The target is an OmpR/PhoB-type domain-containing protein from Campylobacterales, or possibly one domain of it. The site is a largely helical surface bordered by a strand and loops.

Target sequence: MSKDLTIKLSKEMEAYLKKKEIETSCSMEKIVEDLINEQVNNKIIFEEGFYYDKQKNALFDKDNKVVEFTKLQNGLFHLLLQKKGEIVDFDTIHKEVWKNKGMSIFTMRNIVKRIRDLTYYGLIINHSNKGYTLGETF

The starting design is a 93-residue helical minibinder: GEAELDAEVDRLVVLGKAVTAQLAVAIANLSKDIDRLFDSLQYVSGRFKRLLRRSEPGSPRARRLKRLIAELDQIFARSTQAEKEAVARKAAQ

Folding the sequences together gives this model.
């Protein structure tokens, strides 16, 4: 169910909202709601405080620092994100991330481990002999 | 006669196909088991990391967890190398 929230506005925030009320003819409440919805829609929330910023195309940790993936790690993460909810098999990953060049089960397994080392175990779910899925988002 | 020999060849072809299929299943199951064990090592490491985050920095528990995590990383690397070498020996035969 919806909940009411009361906040105190800083002078800077109040000035901004009053300007926006004039420009848009919308109430302060509507303007705040729209700003919050824009932030919610821009981000994909993961576990352990991680989130993905769609405008920056990057994963961030709980301290708002970018997670520094290598090219292959970034490629795998984004492929899994693109295919969220689907098991992405070995051949698809080989084609899309390794460009059919040099992928083995050993390199695949190591890349997954390295991504998990930089983030957390549950970010990637292993469906042995079938492929991988992206972990739960919110 | 010749018919009996042809029939025996046909029976052996059927048997060979059945054995090949059974071997493929057995290999797939071993491969799956190995992959799940590597994943389990990462699971255990992840649980140690969560405990480390809940531990006071510099405490005896925190130091032990750091060592355990490092040991798991070494086990992962050594086991990967052992599997690579086993695959290479098989391919050379």
């Amino acid at each position: 169910m919806s909940k009411d929230l009361t906040i105190k506005l800083s002078k800077e925030m109040e000035a901004y909202l009053k300007k926006k009320e004039i420009e848009t003819s919308c109430s302060m409440e509507k303007i705040v709601e729209d700003l919050i919805n824009e932030q919610v829609n821009n981000k994909i929330i993961f576990e352990e405080g991680f989130y993905y910023d769609k405008q920056k195309n990057a994963l961030f940790d709980k301290d708002n620092k970018v997670v520094e993936f290598t090219k292959l790690q970034n490629g795998l993460f984004h492929l899994l994100l693109q295919k969220k909810g689907e098991i992405v098999d070995f051949d698809t990953i080989h084609k899309e991330v390794w460009k059919n060049k040099g992928m083995s089960i050993f390199t695949m397994r190591n890349i997954v481990k390295r991504i998990r080392d930089l983030t957390y175990y549950g970010l990637i779910i292993n469906h042995s002999n079938k492929g991988y899925t992206l972990g739960e988002t919110f | 006669g010749e018919a009996e020999l042809d029939a025996e060849v046909d029976r052996l072809v059927v048997l060979g196909k059945a054995v090949t299929a059974q071997l493929a299943v057995a290999i797939a199951n071993l491969s799956k088991d190995i992959d799940r064990l590597f994943d389990s090592l990462q699971y255990v490491s992840g649980r140690f990391k969560r405990l480390l985050r809940r531990s006071e920095p510099g405490s005896p528990r925190a130091r032990r967890l750091k060592r355990l995590i490092a040991e798991l990383d070494q086990i992962f690397a050594r086991s990967t190398q052992a599997e690579k070498e086993a695959v290479a020996r098989k391919a050379a035969q």

At the site, the target offers basic R109, K113 and R116, acidic E48 and D117, aromatic F106 and Y121, and polar N126 and S128. The binder faces them mainly with its second and third helices. All structures here, and all verdicts on whether a replacement helps or harms binding, are computed rather than measured.

The first variant combines D39E, Q42Y and D73Y. On binder helix 2, D39 forms a salt bridge with target R116, and Q42 lies against target K113, R116 and Y121. On helix 3, D73 pairs with target K113. Here the replacements lower predicted binding sharply, and no reliable bound arrangement emerges. Crowding is plausible, since each side chain grows, but none can be singled out.

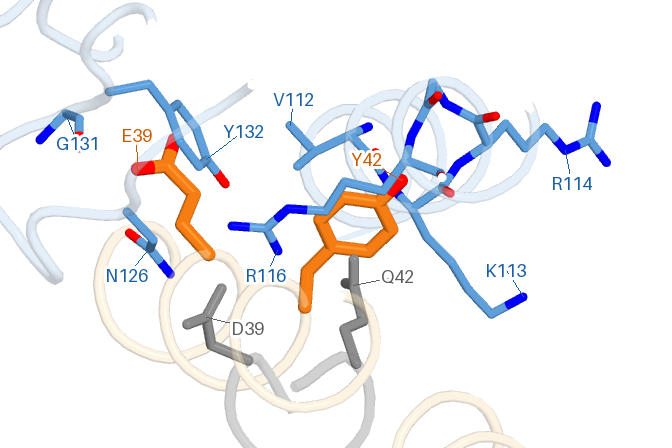
Q42Y and D39E overlaid on the earlier pose near target K113, R116 and N126, with old side chains gray, new ones orange and target residues blue. Dashes in these pictures mark polar contacts in a single prediction; the text goes by what most predictions agree on, which may be fewer bonds.

F38D replaces a helix 2 ring that rests against target R109. When binding is modelled, the result is a large loss relative to the start, with no convincing complex. An acid beside arginine sounds attractive, but it apparently cannot substitute for a broad aromatic face.

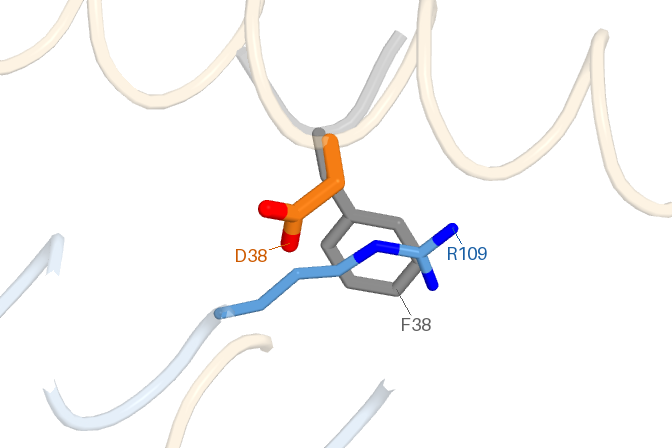
F38D beside target R109.

G46A and K49H both sit on helix 2, where G46 makes no lasting contact and K49 pairs with target D117. Their predicted effect is a large improvement, and this variant becomes the current lead. A46 nestles against target R116 and Y121, with a backbone hydrogen bond to D117, while H49 leans on D117. Binder D39 and Q42 gain hydrogen bonds, though binder A28 loses its bond to target N129. Alanine may fill a gap and steady the helix, but the credit belongs to the pair.

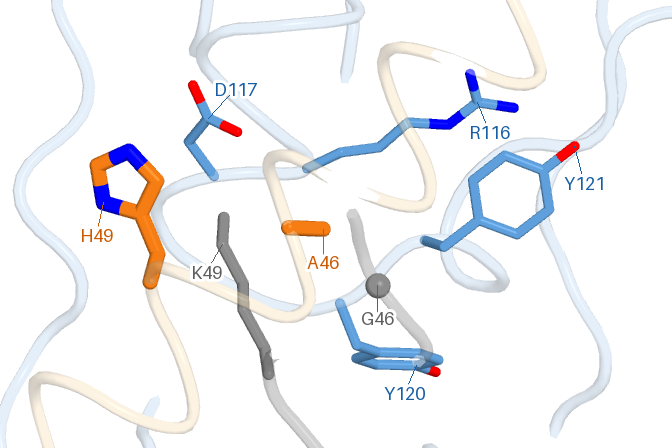
G46A and K49H with target R116, D117 and Y121.

The lead is altered by E83L on helix 3, where the glutamate touches target F106 and pairs with R109. Its predicted grip tightens, and L83 is carried forward. Leucine keeps the F106 contact, while the salt bridge disappears, as do hydrogen bonds from binder D35 to target N126 and S128. A nonpolar neighbor probably suits the F106 ring better than a charged one.

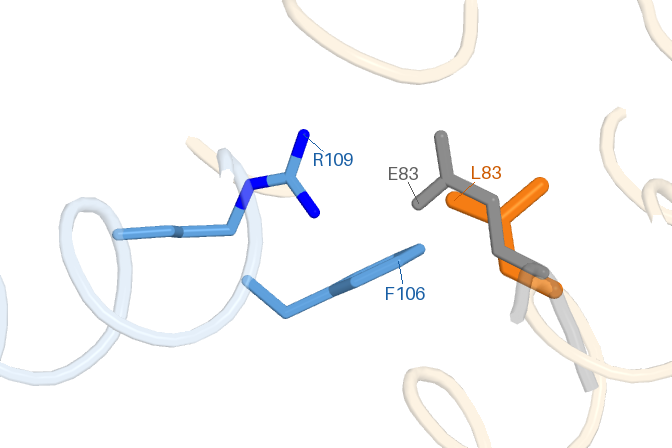
E83L with target F106 and R109.

F76D and L83M change helix 3, where F76 covers target R109 and K113 and L83 meets F106. If you make both, predicted binding goes down. M83 still meets F106, but D76 only grazes K113. Lost packing along the basic side chains is a likely cause, although methionine may contribute.

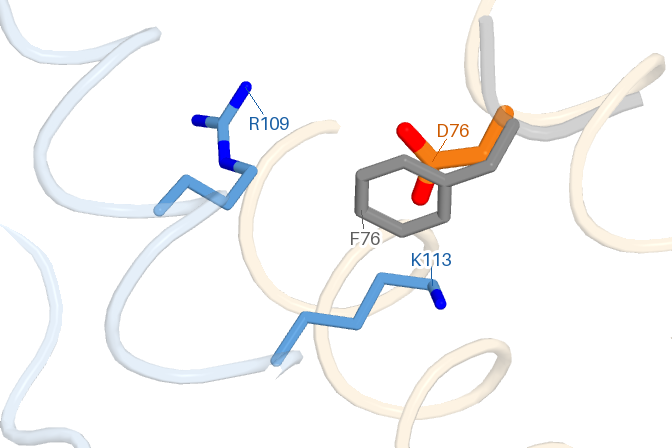
F76D with target R109 and K113.

D35A, H49F and F76V replace, respectively, a salt bridge partner of target R109, a neighbor of D117, and the ring over R109 and K113. Here the combination greatly lowers predicted binding. The binder cannot be placed with confidence, so blaming the lost charge and smaller packing surface is only an inference.

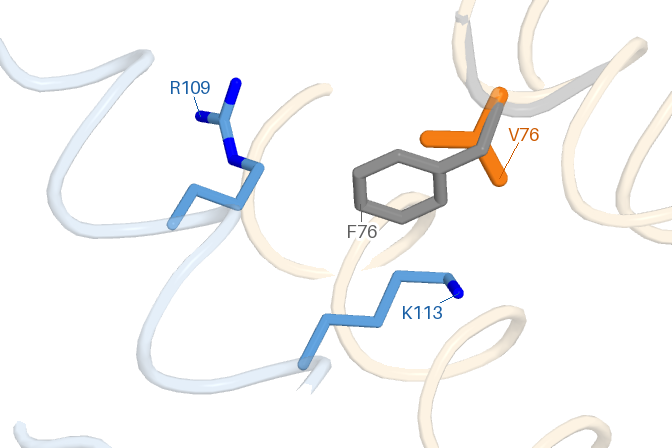
F76V overlaid on the earlier pose near target R109 and K113.

Y43K removes a helix 2 ring that lies against target Y121. The computed result is a loss relative to the current lead. Lysine still touches Y121, but binder D39 loses its hold on target R116 and Y121. The tyrosine may help organize these neighboring contacts.

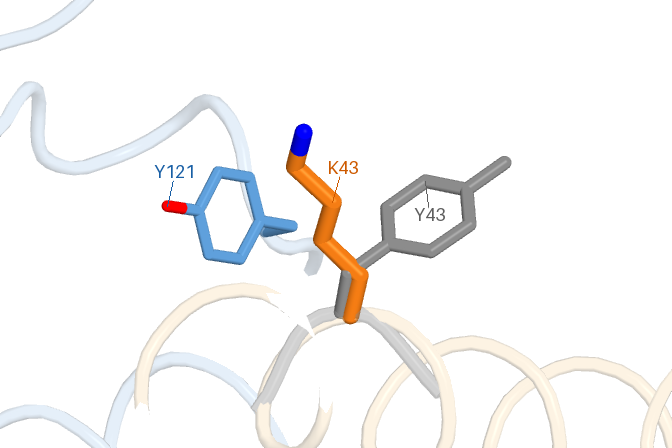
Y43K beside target Y121.

Next come D39Y and R50N. In the lead, D39 pairs with target R116 and hydrogen-bonds to Y121 and N126, while R50, farther along helix 2, pairs with target E48. The predicted effect is a large reduction, with no dependable docking. Tyrosine probably fits poorly in the aspartate's polar niche, though its effect is not isolated.

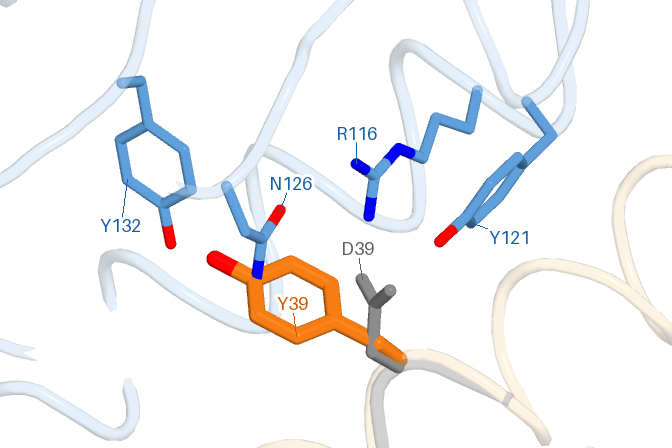
D39Y overlaid on the earlier pose near target R116, Y121 and N126.

The binder is altered by F38W, A46R and K84F. F38 touches target R109, A46 sits against R116 and Y121, and K84 on helix 3 meets target F106. The modelled grip is greatly loosened, and no clear arrangement remains. A long, positive arginine beside target R116 is one suspect among these bulkier residues.

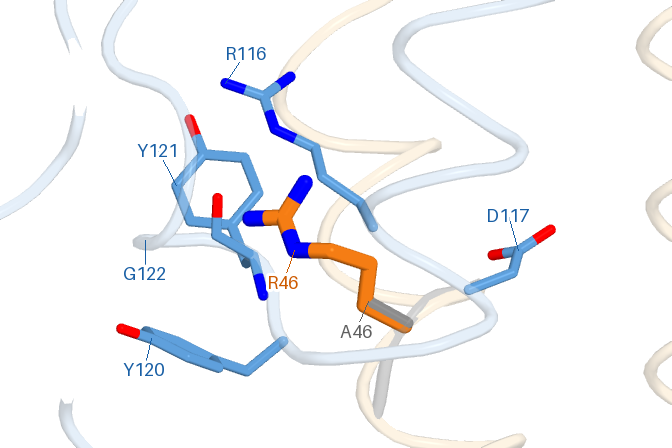
A46R overlaid on the earlier pose near target R116, D117 and Y121.

D35A now appears alone, removing the helix 2 salt bridge to target R109. If you make this replacement, predicted binding drops steeply. Alanine holds no steady contact, the binder shifts, and its D39 lets go of target R116 and Y121. This suggests that D35 keeps the helix in register.

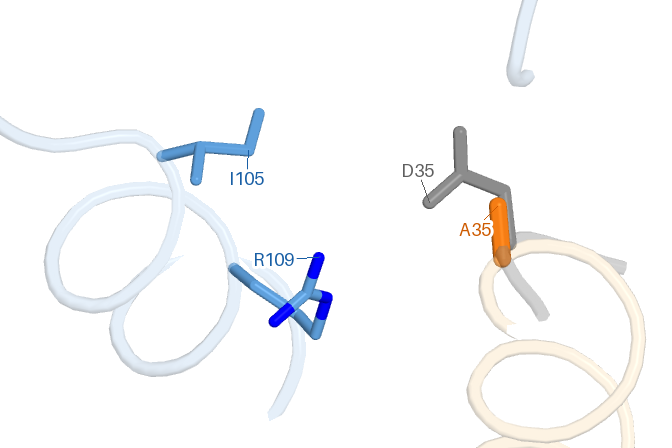
D35A with target I105 and R109.

D35S removes the same bridge, while L72E changes a helix 3 leucine that only brushes target K113. Here the pair lowers predicted binding. S35 scarcely reaches R109, E72 forms a salt bridge with K113, and binder D39 parts from target Y121. The new charge pair seemingly cannot make up for the old one.

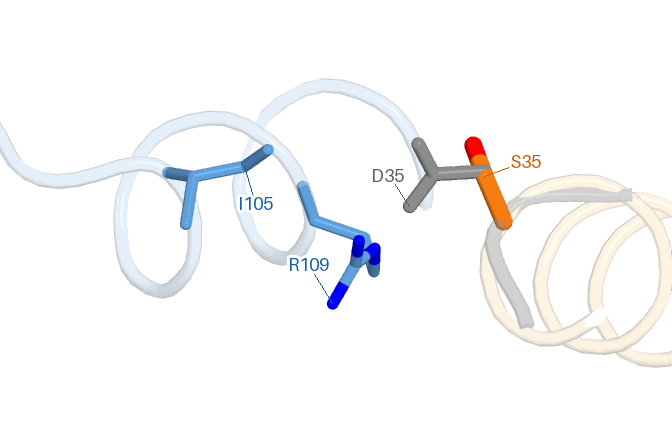
D35S with target I105 and R109.

Q42N shortens a side chain that touches target K113 and hydrogen-bonds to R116 and the backbone of R109. When binding is modelled, the result is rough parity with the current lead, which keeps Q42. Asparagine retains the K113 and R116 contacts, so the bond to the R109 backbone appears dispensable.

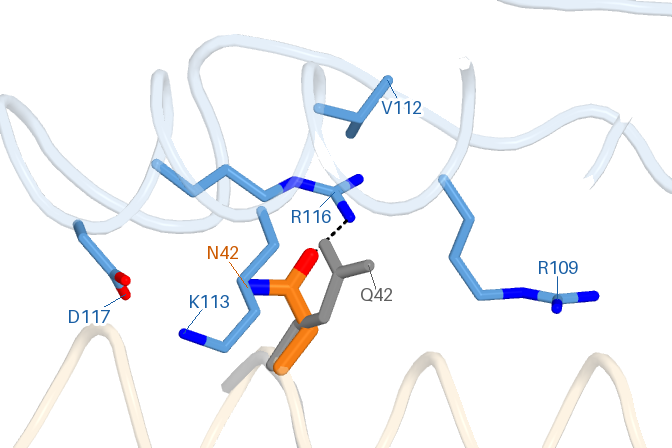
Q42N with target R109, K113 and R116.

D39F puts a nonpolar ring in place of the acid linking target R116, Y121 and N126. The effect on predicted binding is a severe reduction, without a trustworthy complex. Phenylalanine adds bulk and can supply neither the salt bridge nor the hydrogen bonds, which likely explains the loss.

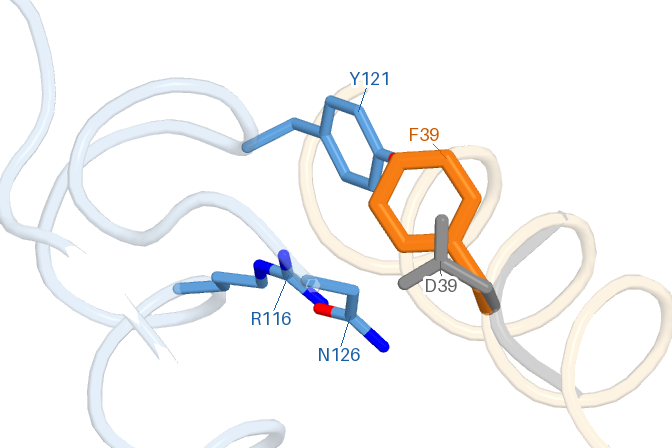
D39F overlaid on the earlier pose near target R116, Y121 and N126.

The lead is altered by F38E, D39Y and D73Y, affecting the ring on target R109 and the acids paired with R116 and K113. Its predicted grip is far looser, and its placement is uncertain. This agrees with the single replacements at binder positions 38 and 39, but says little about D73 itself.

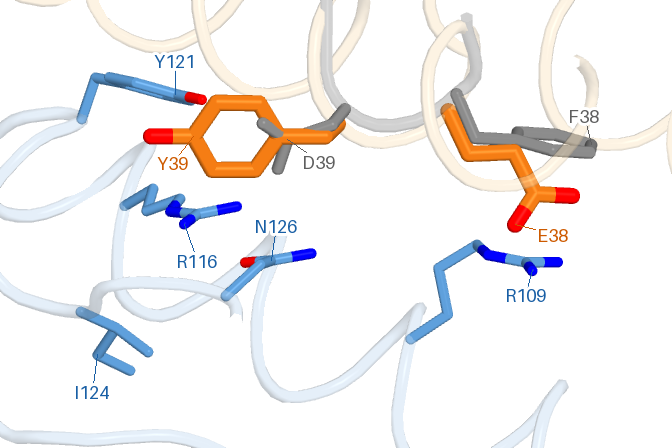
D39Y and F38E overlaid on the earlier pose near target R109, R116 and Y121.

S45R replaces a helix 2 serine that hydrogen-bonds to target D117. If you make it, predicted binding goes far down, leaving no well-defined complex. Arginine could in principle pair with D117, but it may be too large here, or be repelled by target K113 and R114.

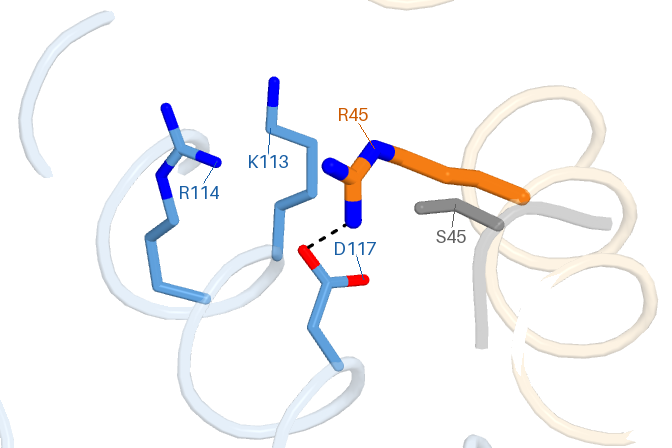
S45R overlaid on the earlier pose near target K113, R114 and D117.

D39H and R50E change the salt bridge partners of target R116 and E48. Here the replacements lower predicted binding drastically, and the binder finds no convincing position. Histidine lacks the negative charge and glutamate would face another acid, so either could be responsible.

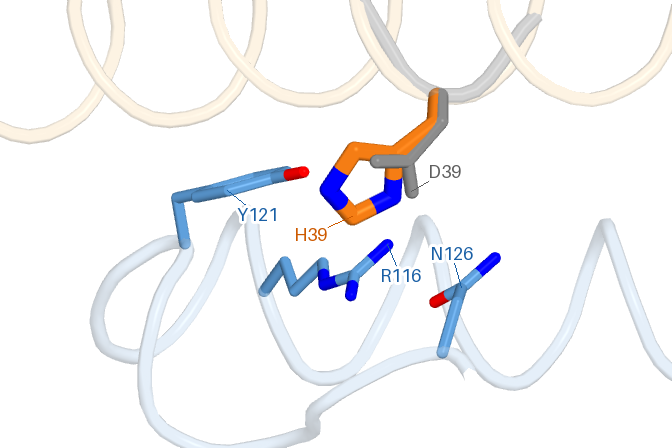
D39H overlaid on the earlier pose near target R116, Y121 and N126.

D39N keeps nearly the same shape against target R116, Y121 and N126 but removes the charge. The computed result is a loss relative to the current lead. Only the hydrogen bond to N126 survives. Charge therefore seems important, and the heavier loss with phenylalanine suggests that size or polarity matters too.

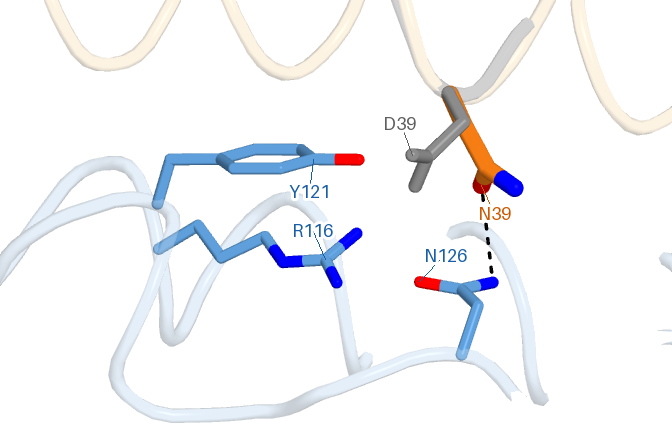
D39N with target R116, Y121 and N126.

G16L, S40D and R50M come together. Neither G16 on helix 1 nor S40 on helix 2 steadily touches the target, whereas R50 pairs with target E48. The predicted effect is an improvement, and all three pass into the current lead. M50 lies against E48 without a salt bridge, and L16 and D40 make no lasting target contact. Binder D35 regains its hydrogen bonds to target N126 and S128. The contacts at the replaced positions do not explain the gain, though removing a helical glycine may stabilize the binder.

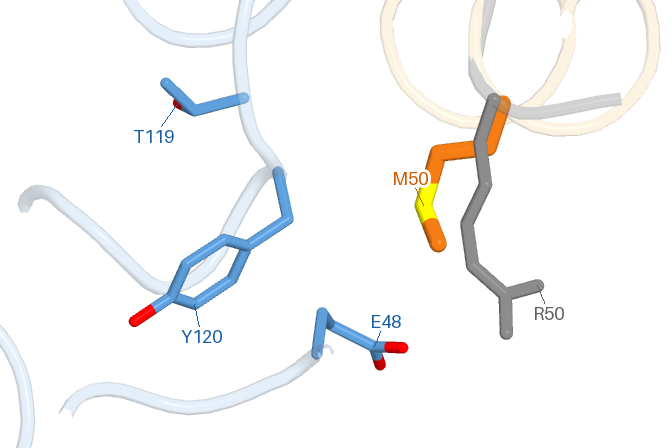
R50M with target E48, T119 and Y120.

The binder is altered by Q42E and S45Q. Q42 lies against target V112, K113 and R116, hydrogen-bonding to R116 and the target backbone, while S45 bonds to target D117. The predicted grip is much loosened, with no reliable complex. Glutamate cannot donate hydrogen bonds as glutamine does, and a longer residue at 45 may crowd the interface, but the two effects cannot be separated.

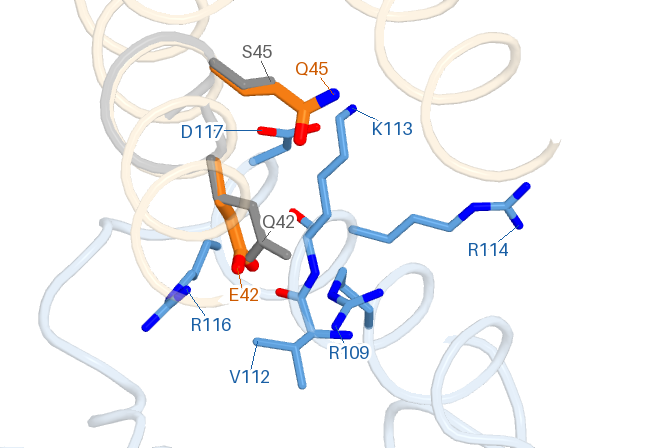
Q42E and S45Q overlaid on the earlier pose near target R109, K113, R116 and D117.

The best design overall carries G16L, S40D, G46A, K49H, R50M and E83L. Its interface is confidently modelled, and it is predicted to bind far better than the start.

Final sequence: GEAELDAEVDRLVVLLKAVTAQLAVAIANLSKDIDRLFDDLQYVSARFHMLLRRSEPGSPRARRLKRLIAELDQIFARSTQALKEAVARKAAQ

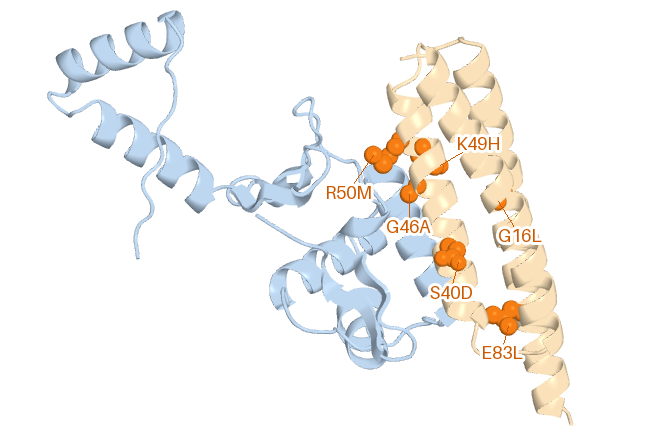
The final complex, with the target pale blue, the binder pale orange and side chains that differ from the start as orange spheres.

The predictions favor a binder whose second helix carries the interface through short acids: D35 for target R109, and D39 for target R116, Y121 and N126. Around these they favor aromatic rings, with F38 on target R109, Y43 on target Y121 and, less certainly, F76 across target R109 and K113. Binder position 42 accepts either glutamine or asparagine, and small residues appear to suit 45 and 46. Toward the edges, packing can serve in place of salt bridges. Leucine at 83 is favored beside target F106, while H49 and M50 are supported only as parts of combinations.

The changes to avoid, by these predictions, are neutralizing either anchoring acid, trading the interface rings for charged residues, and putting bulk at binder positions 39, 45 and probably 46.